Researcher: This site mixes small nonpolar patches with acidic and basic side chains, mostly on helices, so a binder has to cover greasy surface without stranding charges. The target is a TPR repeat-containing protein from Mycobacterium, possibly just one domain of it, and the binder is a nanobody.

Target: MARGSEAVELSGDAADELRIVAAGARADLGQLEQALTVLSTPQLDPGRTGSTAARLFYAYAEILLALGRGDEALQWFLRSAAADIDGVTDAEDRVDELGAREQK

Starting nanobody: QVQLVESGGGLVQPGRSLRLSCAASGYNFRILTLAWYRQAPGKQRELVASINMFGETDYADSVKGRFTISRDNGKNTVYLQMNSLKPEDTAVYYCNVLRSNYWGQGTQVTVSS

Predicted structure:
């Protein structure tokens, strides 16, 4: 039986930036469900704004889309675009792309 | 699993430019952190440049201002534009997902008078 390192529970923008990095690492290894789980915390709150929130929602949306969960992904891209005061993501473009597919 | 194929290497004179391309296959290209590495004879492979899903880049000090990494998510392709090439840039260049343990053949870049 292995004893793991104690997980440090973090909150705030710094913690979410670390979660985004960790989710990216999981995705790089092909572990998409685990990447999604890393981001699934109470900090995933659609009422937030700012660049970290926008990046968090964006990463969550892209992972959902990679898992084939397009309707959910669209919701989170919309939330990312709404949070993205400084324009650090291409979430609006992603919303348009997904909307164009539905017009078929 | 992602497959990555490097191309664009060659023999060039110092001070010239070369553009490397890396074609990727896989549905999750957009979320990946893509990177270029290089390995000169007798040396360890080193990270040259990386680009994340947000387009944010990082560079080794030895190439800052001369090399530019970019990605085209529509074509699942990452590029390395190498300007002002020096003999010290001679190496096999590899494209990879950051910290992946899967390596292709790479593409040879030789900078020589």
């Amino acid at each position: 039986m292995a004893r793991g390192s104690e997980a440090v529970e973090l909150s705030g923008d710094a913690a979410d930036e670390l979660r985004i990095v960790a989710a990216g690492a999981r995705a790089d290894l092909g572990q998409l469900e685990q990447a999604l789980t890393v981001l699934s915390t109470p900090q995933l709150d659609p009422g937030r704004t700012g660049s970290t929130a926008a990046r968090l929602f964006y990463a969550y949306a892209e992972i959902l889309l990679a898992l084939g969960r397009g309707d959910e992904a669209l919701q989170w891209f919309l939330r990312s675009a709404a949070a993205d005061i400084d324009g650090v993501t291409d979430a609006e473009d992603r919303v348009d792309e997904l909307g164009a597919r539905e017009q078929k | 699993q992602v497959q990555l194929v490097e191309s664009g290497g060659g023999l060039v004179q110092p001070g010239r430019s070369l553009r490397l391309s890396c074609a990727a296959s896989g549905y999750n290209f957009r979320i990946l952190t893509l990177a270029w590495y290089r390995q000169a004879p007798g040396k360890q492979r080193e990270l040259v440049a990386s680009i994340n899903m947000f387009g944010e880049t990082d560079y080794a000090d030895s190439v800052k201002g001369r090399f530019t990494i970019s990605r085209d998510n529509g074509k699942n392709t990452v590029y390395l534009q190498m300007n002002s090439l020096k003999p010290e840039d001679t190496a096999v260049y590899y494209c990879n997902v950051l910290r992946s343990n899967y390596w292709g053949q790479g593409t040879q870049v030789t900078v020589s008078s």

What does it begin with?

Modeller: Every structure and outcome here comes from computation, with nothing measured at the bench. Numbering runs sequentially along each chain, without an antibody scheme, and mutations are always in the binder. In CDR1, R30 forms salt bridges with target D90 and E97, I31 rests on target A27 and E62, and T33 makes a backbone hydrogen bond to target D28. In CDR2, M53 and F54 pack around target Y58, while E56 pairs with target R55. CDR3 puts V97 against target D28. Each variant is compared with the incumbent, the best design so far.

Researcher: What does N28->T do? This CDR1 asparagine only grazes target L32 and A66.

Modeller: The modelled interaction gets stronger, and the variant becomes the incumbent. Threonine grazes the same residues, so the contacts don't explain the gain.

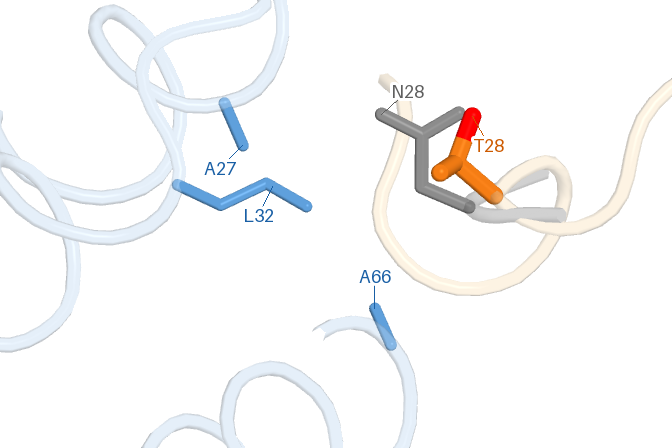
N28->T near target A27, L32 and A66, with the old side chain gray, the new one orange and target residues blue. Only one of the repeated predictions is pictured each time, with dashes for its possible hydrogen bonds; the description keeps to bonds found in a majority of the models.

Researcher: And I31->F + T33->S + F54->I? I31 lies on target A27 and E62, T33 bonds to target D28, and F54 covers target I20, R55 and Y58.

Modeller: It underperforms badly in silico, with no reliable placement on the target. Phenylalanine may crowd position 31, or isoleucine may underfill 54, but the effects can't be separated.

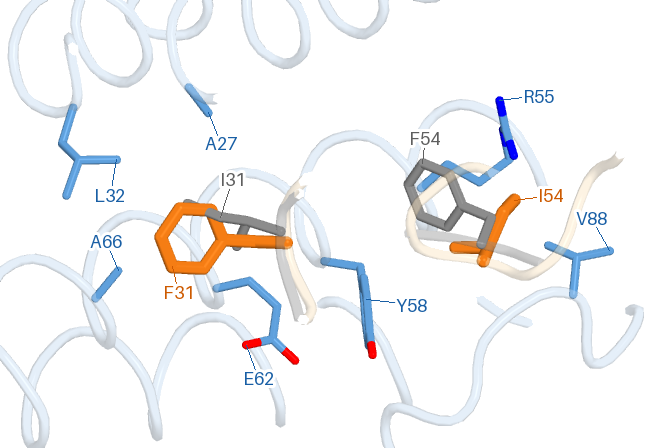
I31->F and F54->I overlaid on the earlier pose, with target A27, R55, Y58 and E62.

Researcher: Take Y27->M + T28->Y + E56->D + L98->F. Y27 brushes target A66, T28 brushes target L32 and A66, E56 pairs with target R55, and L98 skims target D28.

Modeller: Predicted affinity rises, and all four mutations carry forward. Y28 hydrogen-bonds to target E62 and R94 and packs against target L65 and A66. D56 keeps the salt bridge, F98 still skims, and M27 has no lasting contact. Binder R99 loses its packing and salt bridge with target D28. Tyrosine is the likeliest contributor, with a ring for the nonpolar patch and a hydroxyl for the charges beyond, though this variant doesn't isolate it.

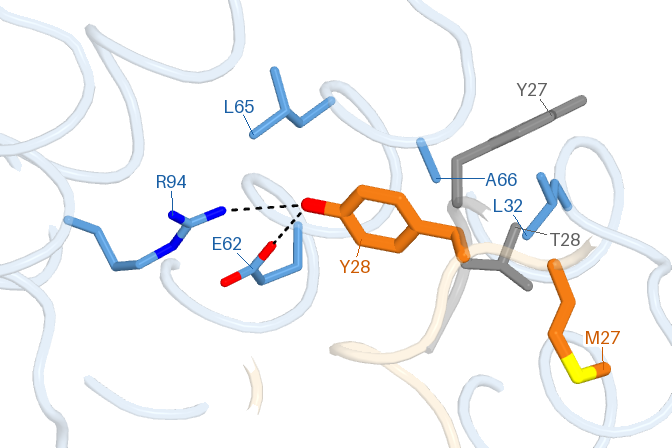
T28->Y and Y27->M with target E62, L65, A66 and R94.

Researcher: How about I31->V + G55->K + R99->G? I31 sits on target A27 and E62, G55 makes no lasting contact, and R99 in CDR3 now leans on target A25.

Modeller: This set outperforms the incumbent in silico and replaces it. V31 keeps the old contacts and adds target I63, perhaps because a shorter branch settles more snugly against the helices. K55 stays clear of the target, and G99 just brushes target L29. The credit can't be divided among them.

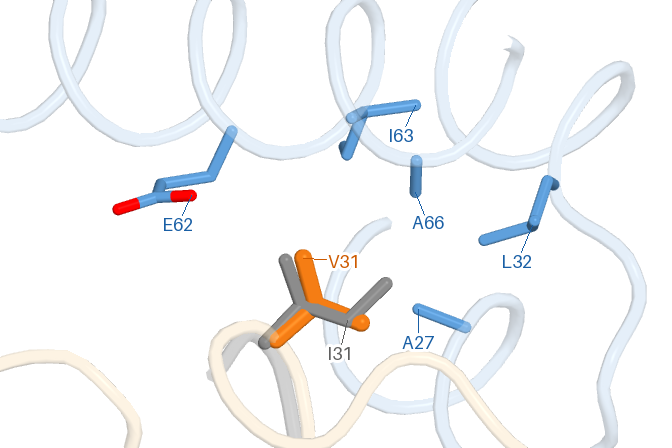
I31->V with target A27, E62 and I63.

Researcher: What follows from L32->K + M53->W + D56->E? Binder L32 lightly touches target A27 and D28, M53 packs against target Y58 and A59, and D56 pairs with target R55.

Modeller: The modelled interaction gets much weaker, and the complex has no dependable arrangement. Glutamate made that salt bridge in earlier designs, so the bulky tryptophan and the new charge at 32 are likelier causes.

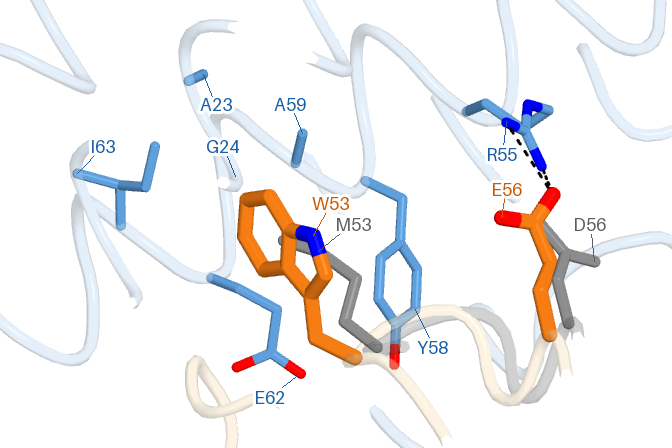
M53->W and D56->E with target R55, Y58, A59 and E62.

Researcher: What about T33->V alone, at the backbone hydrogen bond to target D28?

Modeller: It is predicted to be harmful. Valine keeps that bond and even adds packing on target D28. The two side chains are similar in shape, so swapping a hydroxyl for a methyl beside a carboxylate may be the cost.

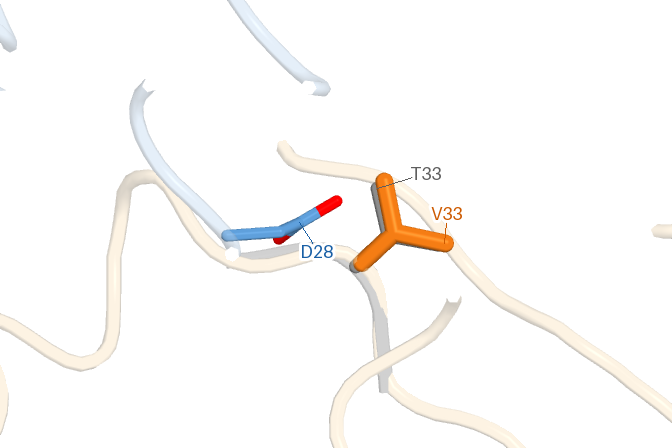
T33->V beside target D28.

Researcher: And T33->P, at that same bond?

Modeller: Predicted affinity falls steeply, and no trustworthy pose emerges. Proline has no backbone NH to donate and restricts the chain's shape, either of which could disrupt the link to target D28.

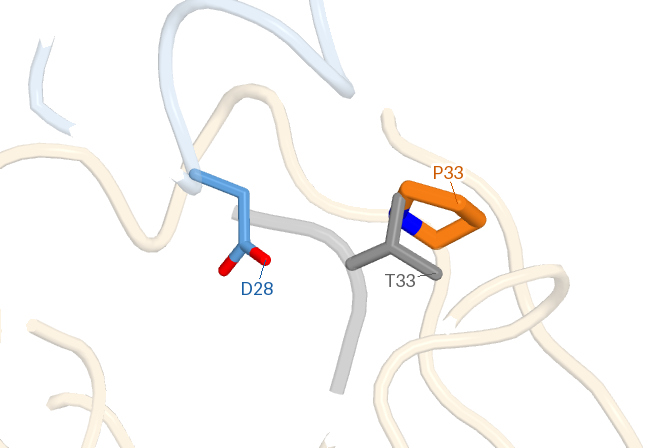
T33->P beside target D28.

Researcher: Consider V31->Y + L32->N + T33->N + Y102->N. V31 packs against target A27, E62 and I63, T33 bonds to target D28, and binder L32 and Y102 graze that aspartate, with L32 also near target A27.

Modeller: The combination is predicted to be very harmful, leaving the binder's placement uncertain. An aromatic ring may be too large for position 31, as suspected with phenylalanine, but both came with other mutations.

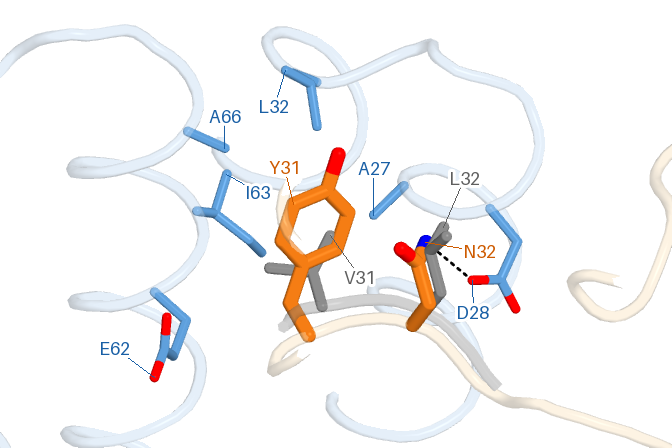
V31->Y and L32->N with target A27, D28, E62 and I63.

Researcher: How does M27->S + Y28->W + S100->V fare? M27 now skims target A27, D28 and G30, and S100 skims target D28 and L29. Y28 bonds to target E62 and R94 while covering L65 and A66.

Modeller: It underperforms in silico. W28 lies on target G30 and L32 instead, without tyrosine's hydrogen bonds. S27 has no stable contact, and V100 only brushes target D28. Ring packing alone probably can't replace the tyrosine, though the other mutations may contribute.

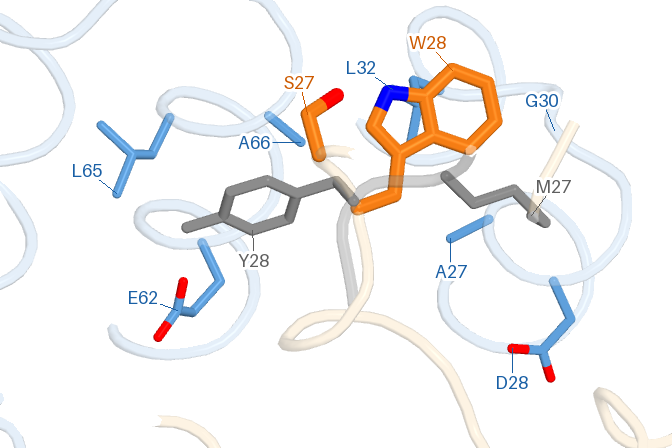
Y28->W and M27->S with target G30, L32, E62, L65 and A66.

Researcher: And R30->N + V31->I + L32->V + G99->A? R30 packs on target E62 and R94 and forms salt bridges with target E62, D90 and E97. V31 sits on target A27, E62 and I63. Binder L32 grazes target A27 and D28, and G99 grazes target L29.

Modeller: The modelled interaction gets far weaker. N30 merely brushes target E62 and R94, I31 misses target I63, and V32 and A99 remain marginal. Y28 also loses its hydrogen bonds and target L65, settling against target L32. Neutral asparagine can't form salt bridges, and the arginine may also help hold the tyrosine in place.

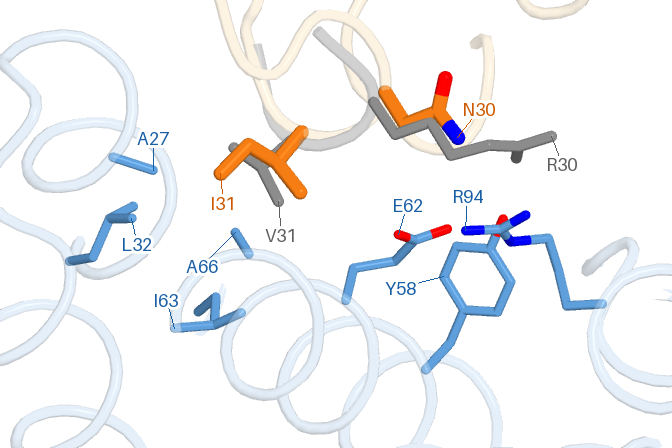
V31->I and R30->N with target A27, E62, I63 and R94.

Researcher: What of Y28->N + F54->Y + V97->T? Y28 spans target E62, R94, L65 and A66, F54 covers target I20, R55 and Y58, and V97 rests on target D28.

Modeller: Predicted affinity falls sharply. Y54 keeps its packing and adds a hydrogen bond to the backbone of target R55, but N28 only skims target L32 and A66, and T97 loses steady contact. Binder V31 also leaves target I63, and M53 leaves target Y58. Those losses apparently outweigh the new bond.

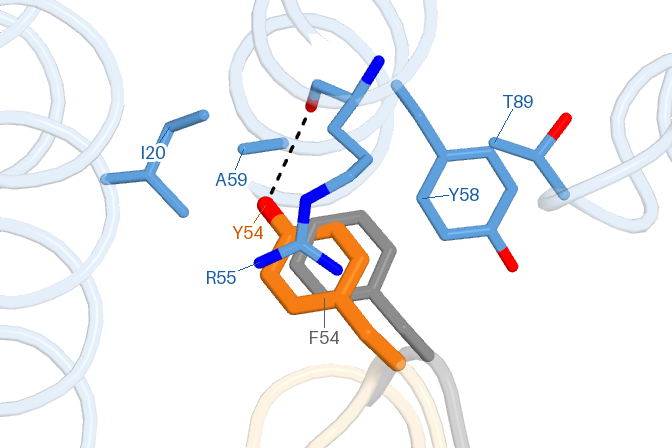
F54->Y with target I20, R55 and Y58.

Researcher: Then Y28->N by itself, with the same tyrosine contacts in question?

Modeller: On its own it is predicted to be very harmful. Asparagine packs only against target A66. Although polar, it is presumably too short to reach target E62 and R94, and it has no ring to cover target L65. This isolates the tyrosine as important.

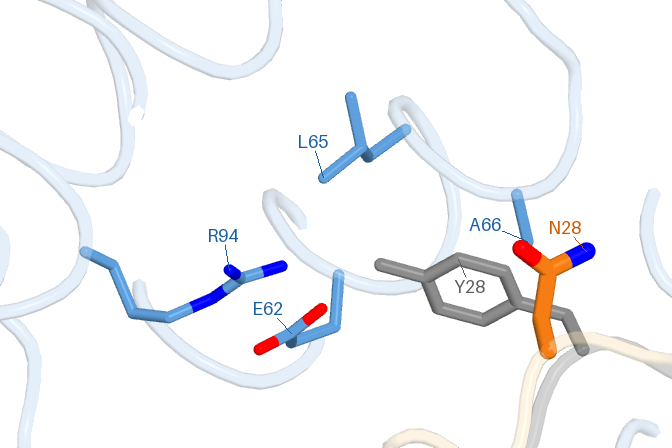
Y28->N with target E62, L65, A66 and R94.

Researcher: Now Y28->N + R30->K + F54->V + Y102->R. Y28 and R30 both engage target E62 and R94, F54 covers the patch around target Y58, and Y102 grazes target D28.

Modeller: It underperforms severely in silico, with no credible binding arrangement. Y28->N is costly alone, so we can't tell whether lysine could stand in for arginine at 30.

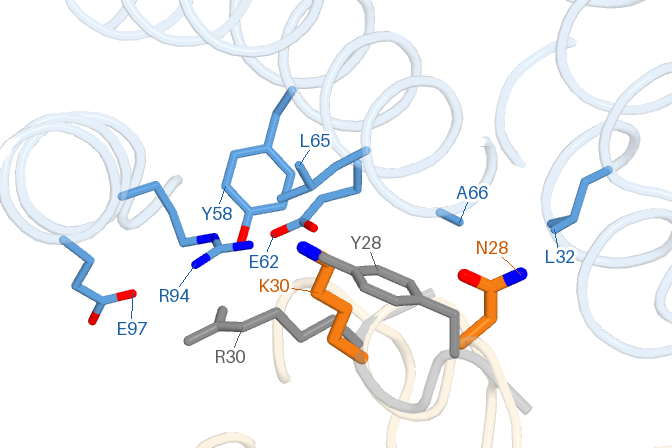
Y28->N and R30->K overlaid on the earlier pose, with target E62, L65, R94 and E97.

Researcher: What happens with Y28->V + L32->N + F98->L? Y28 holds its hydrogen bonds and packing, while binder L32 and F98 touch the region of target D28 only lightly.

Modeller: The modelled interaction gets much weaker. V28 keeps only target A66, and N32 and L98 stay marginal. R30 loses its salt bridge to target E62, and V31 loses target I63. Removing the tyrosine plausibly loosens the neighbouring loop as well.

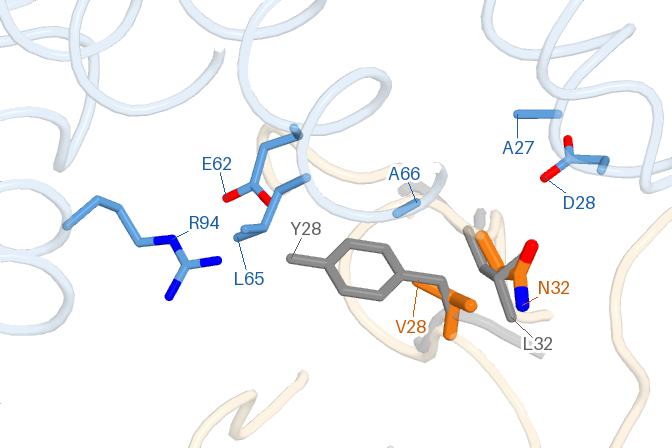
Y28->V and L32->N with target D28, E62, A66 and R94.

Researcher: And R30->S + M53->I + F54->L? R30 pairs with target E62, D90 and E97, M53 lies on target Y58 and A59, and F54 on target I20, R55 and Y58.

Modeller: Predicted affinity falls a long way. S30 offers only a hydrogen bond to target E62. I53 packs on target A59 and E62, L54 keeps the old contacts and adds A59, and binder K55 gains a salt bridge to target D90. Y28 again loses its hydrogen bonds and target L65, which suggests that it depends on R30.

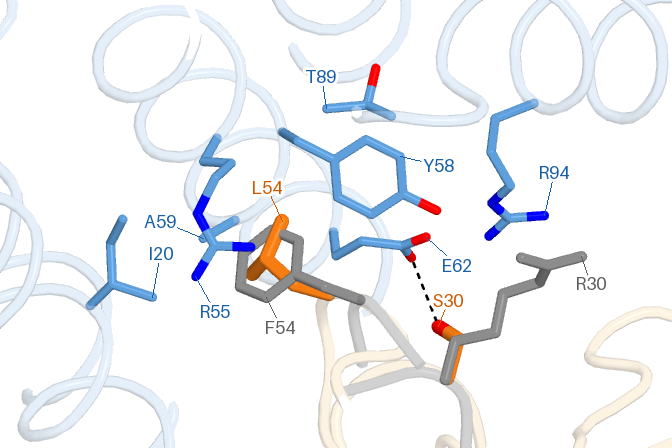
F54->L and R30->S with target I20, R55, Y58, E62 and R94.

Researcher: What does G99->T do alone? The glycine is in faint contact with target L29.

Modeller: The mutation is predicted to be harmful. Threonine's contact is just as faint, so the interface offers no explanation. Glycine may permit a CDR3 shape that a branched residue resists.

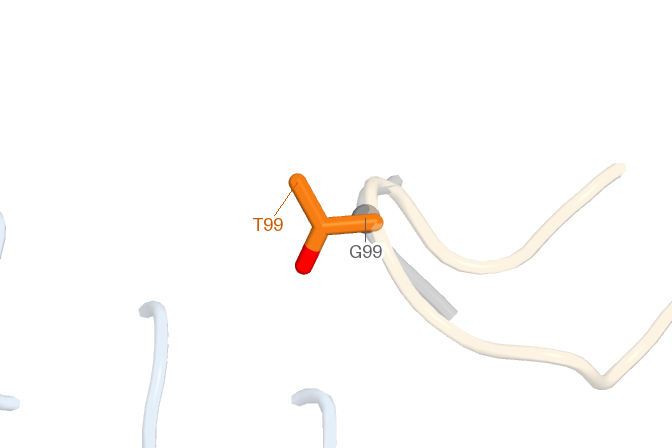
G99->T, with no target residue near enough to be drawn.

Researcher: Take Y28->D + F98->M + G99->V. Y28 reaches target E62, R94, L65 and A66, F98 brushes target D28, and G99 brushes target L29.

Modeller: This underperforms by a wide margin in silico. V99 now packs on target L29 and M98 stays marginal, but the binder's new aspartate keeps only target A66, and R30 loses target D90. A short acid probably suits neither the nonpolar patch nor nearby target E62.

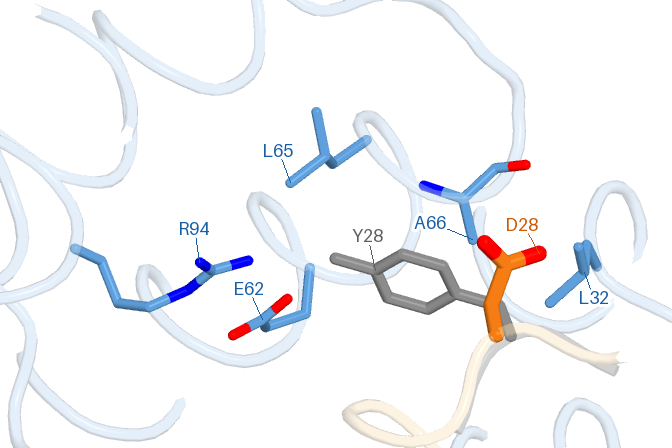
Y28->D with target E62, L65, A66 and R94.

Researcher: How about Y28->I + R30->Y + V31->A? All three touch target E62, with Y28 also on target L65 and A66, R30 on target D90 and E97, and V31 on target A27 and I63.

Modeller: The modelled interaction gets drastically weaker, and the pose can't be trusted. Removing the tyrosine, the positive charge and the valine's branches together likely strips away much of CDR1's grip.

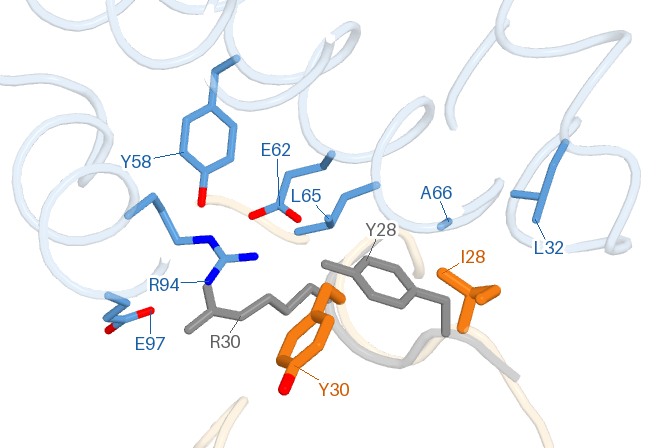
R30->Y and Y28->I overlaid on the earlier pose, with target E62, A66, R94 and E97.

Researcher: And Y28->R + T33->D + F54->Y + Y102->K? Y28 bonds to target E62 and R94, T33 bonds to target D28, which Y102 grazes, and F54 covers target I20, R55 and Y58.

Modeller: Predicted affinity falls heavily, with no convincing placement. Arginine near target R94 and aspartate near target D28 could both meet repulsion, though neither is isolated.

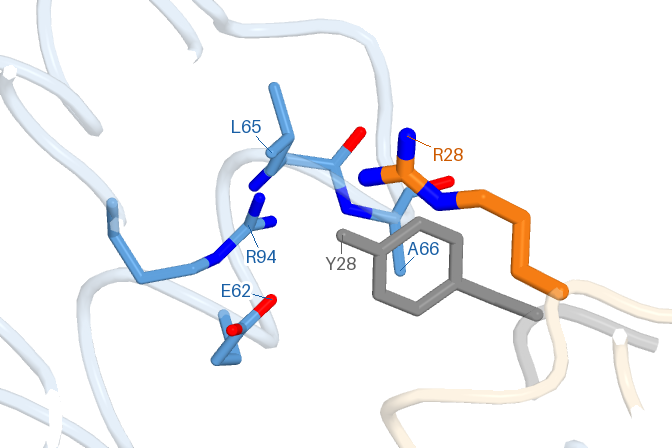
Y28->R overlaid on the earlier pose, with target E62, L65, A66 and R94.

Researcher: Which design comes out best overall?

Modeller: The one carrying Y27->M + N28->Y + I31->V + G55->K + E56->D + L98->F + R99->G. It far outperforms the start in silico, and its interface is predicted with confidence.

Final nanobody: QVQLVESGGGLVQPGRSLRLSCAASGMYFRVLTLAWYRQAPGKQRELVASINMFKDTDYADSVKGRFTISRDNGKNTVYLQMNSLKPEDTAVYYCNVFGSNYWGQGTQVTVSS

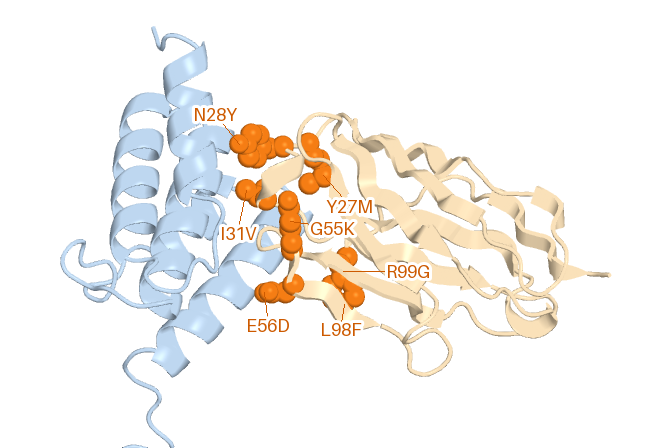
The final complex, with the target pale blue, the binder pale orange and side chains that differ from the start as orange spheres.

Researcher: So what does this target want from a binder?

Modeller: The predictions favor an interface led by CDR1. Position 28 wants tyrosine, with its ring on target L65 and A66 and its hydroxyl reaching E62 and R94. Arginine at 30 serves target E62, D90 and E97, despite the like charge of nearby target R94. A compact valine at 31 fits target A27, E62 and I63, and threonine at 33 keeps a polar side chain and a backbone bond beside target D28.

The best model also has hydrophobic M53 and F54 around target Y58, an acid at 56 facing target R55, V97 against target D28, and glycine at 99. Support for 28, 33 and 99 comes from single mutations, while the rest relies on contacts and combined changes.

The predictions argue against replacing Y28, against valine or proline at 33, and against threonine at 99. More tentatively, avoid short neutral residues at 30 and large rings at 31 or 53. Added contacts elsewhere don't make up for disturbing the tyrosine and arginine in any of these models.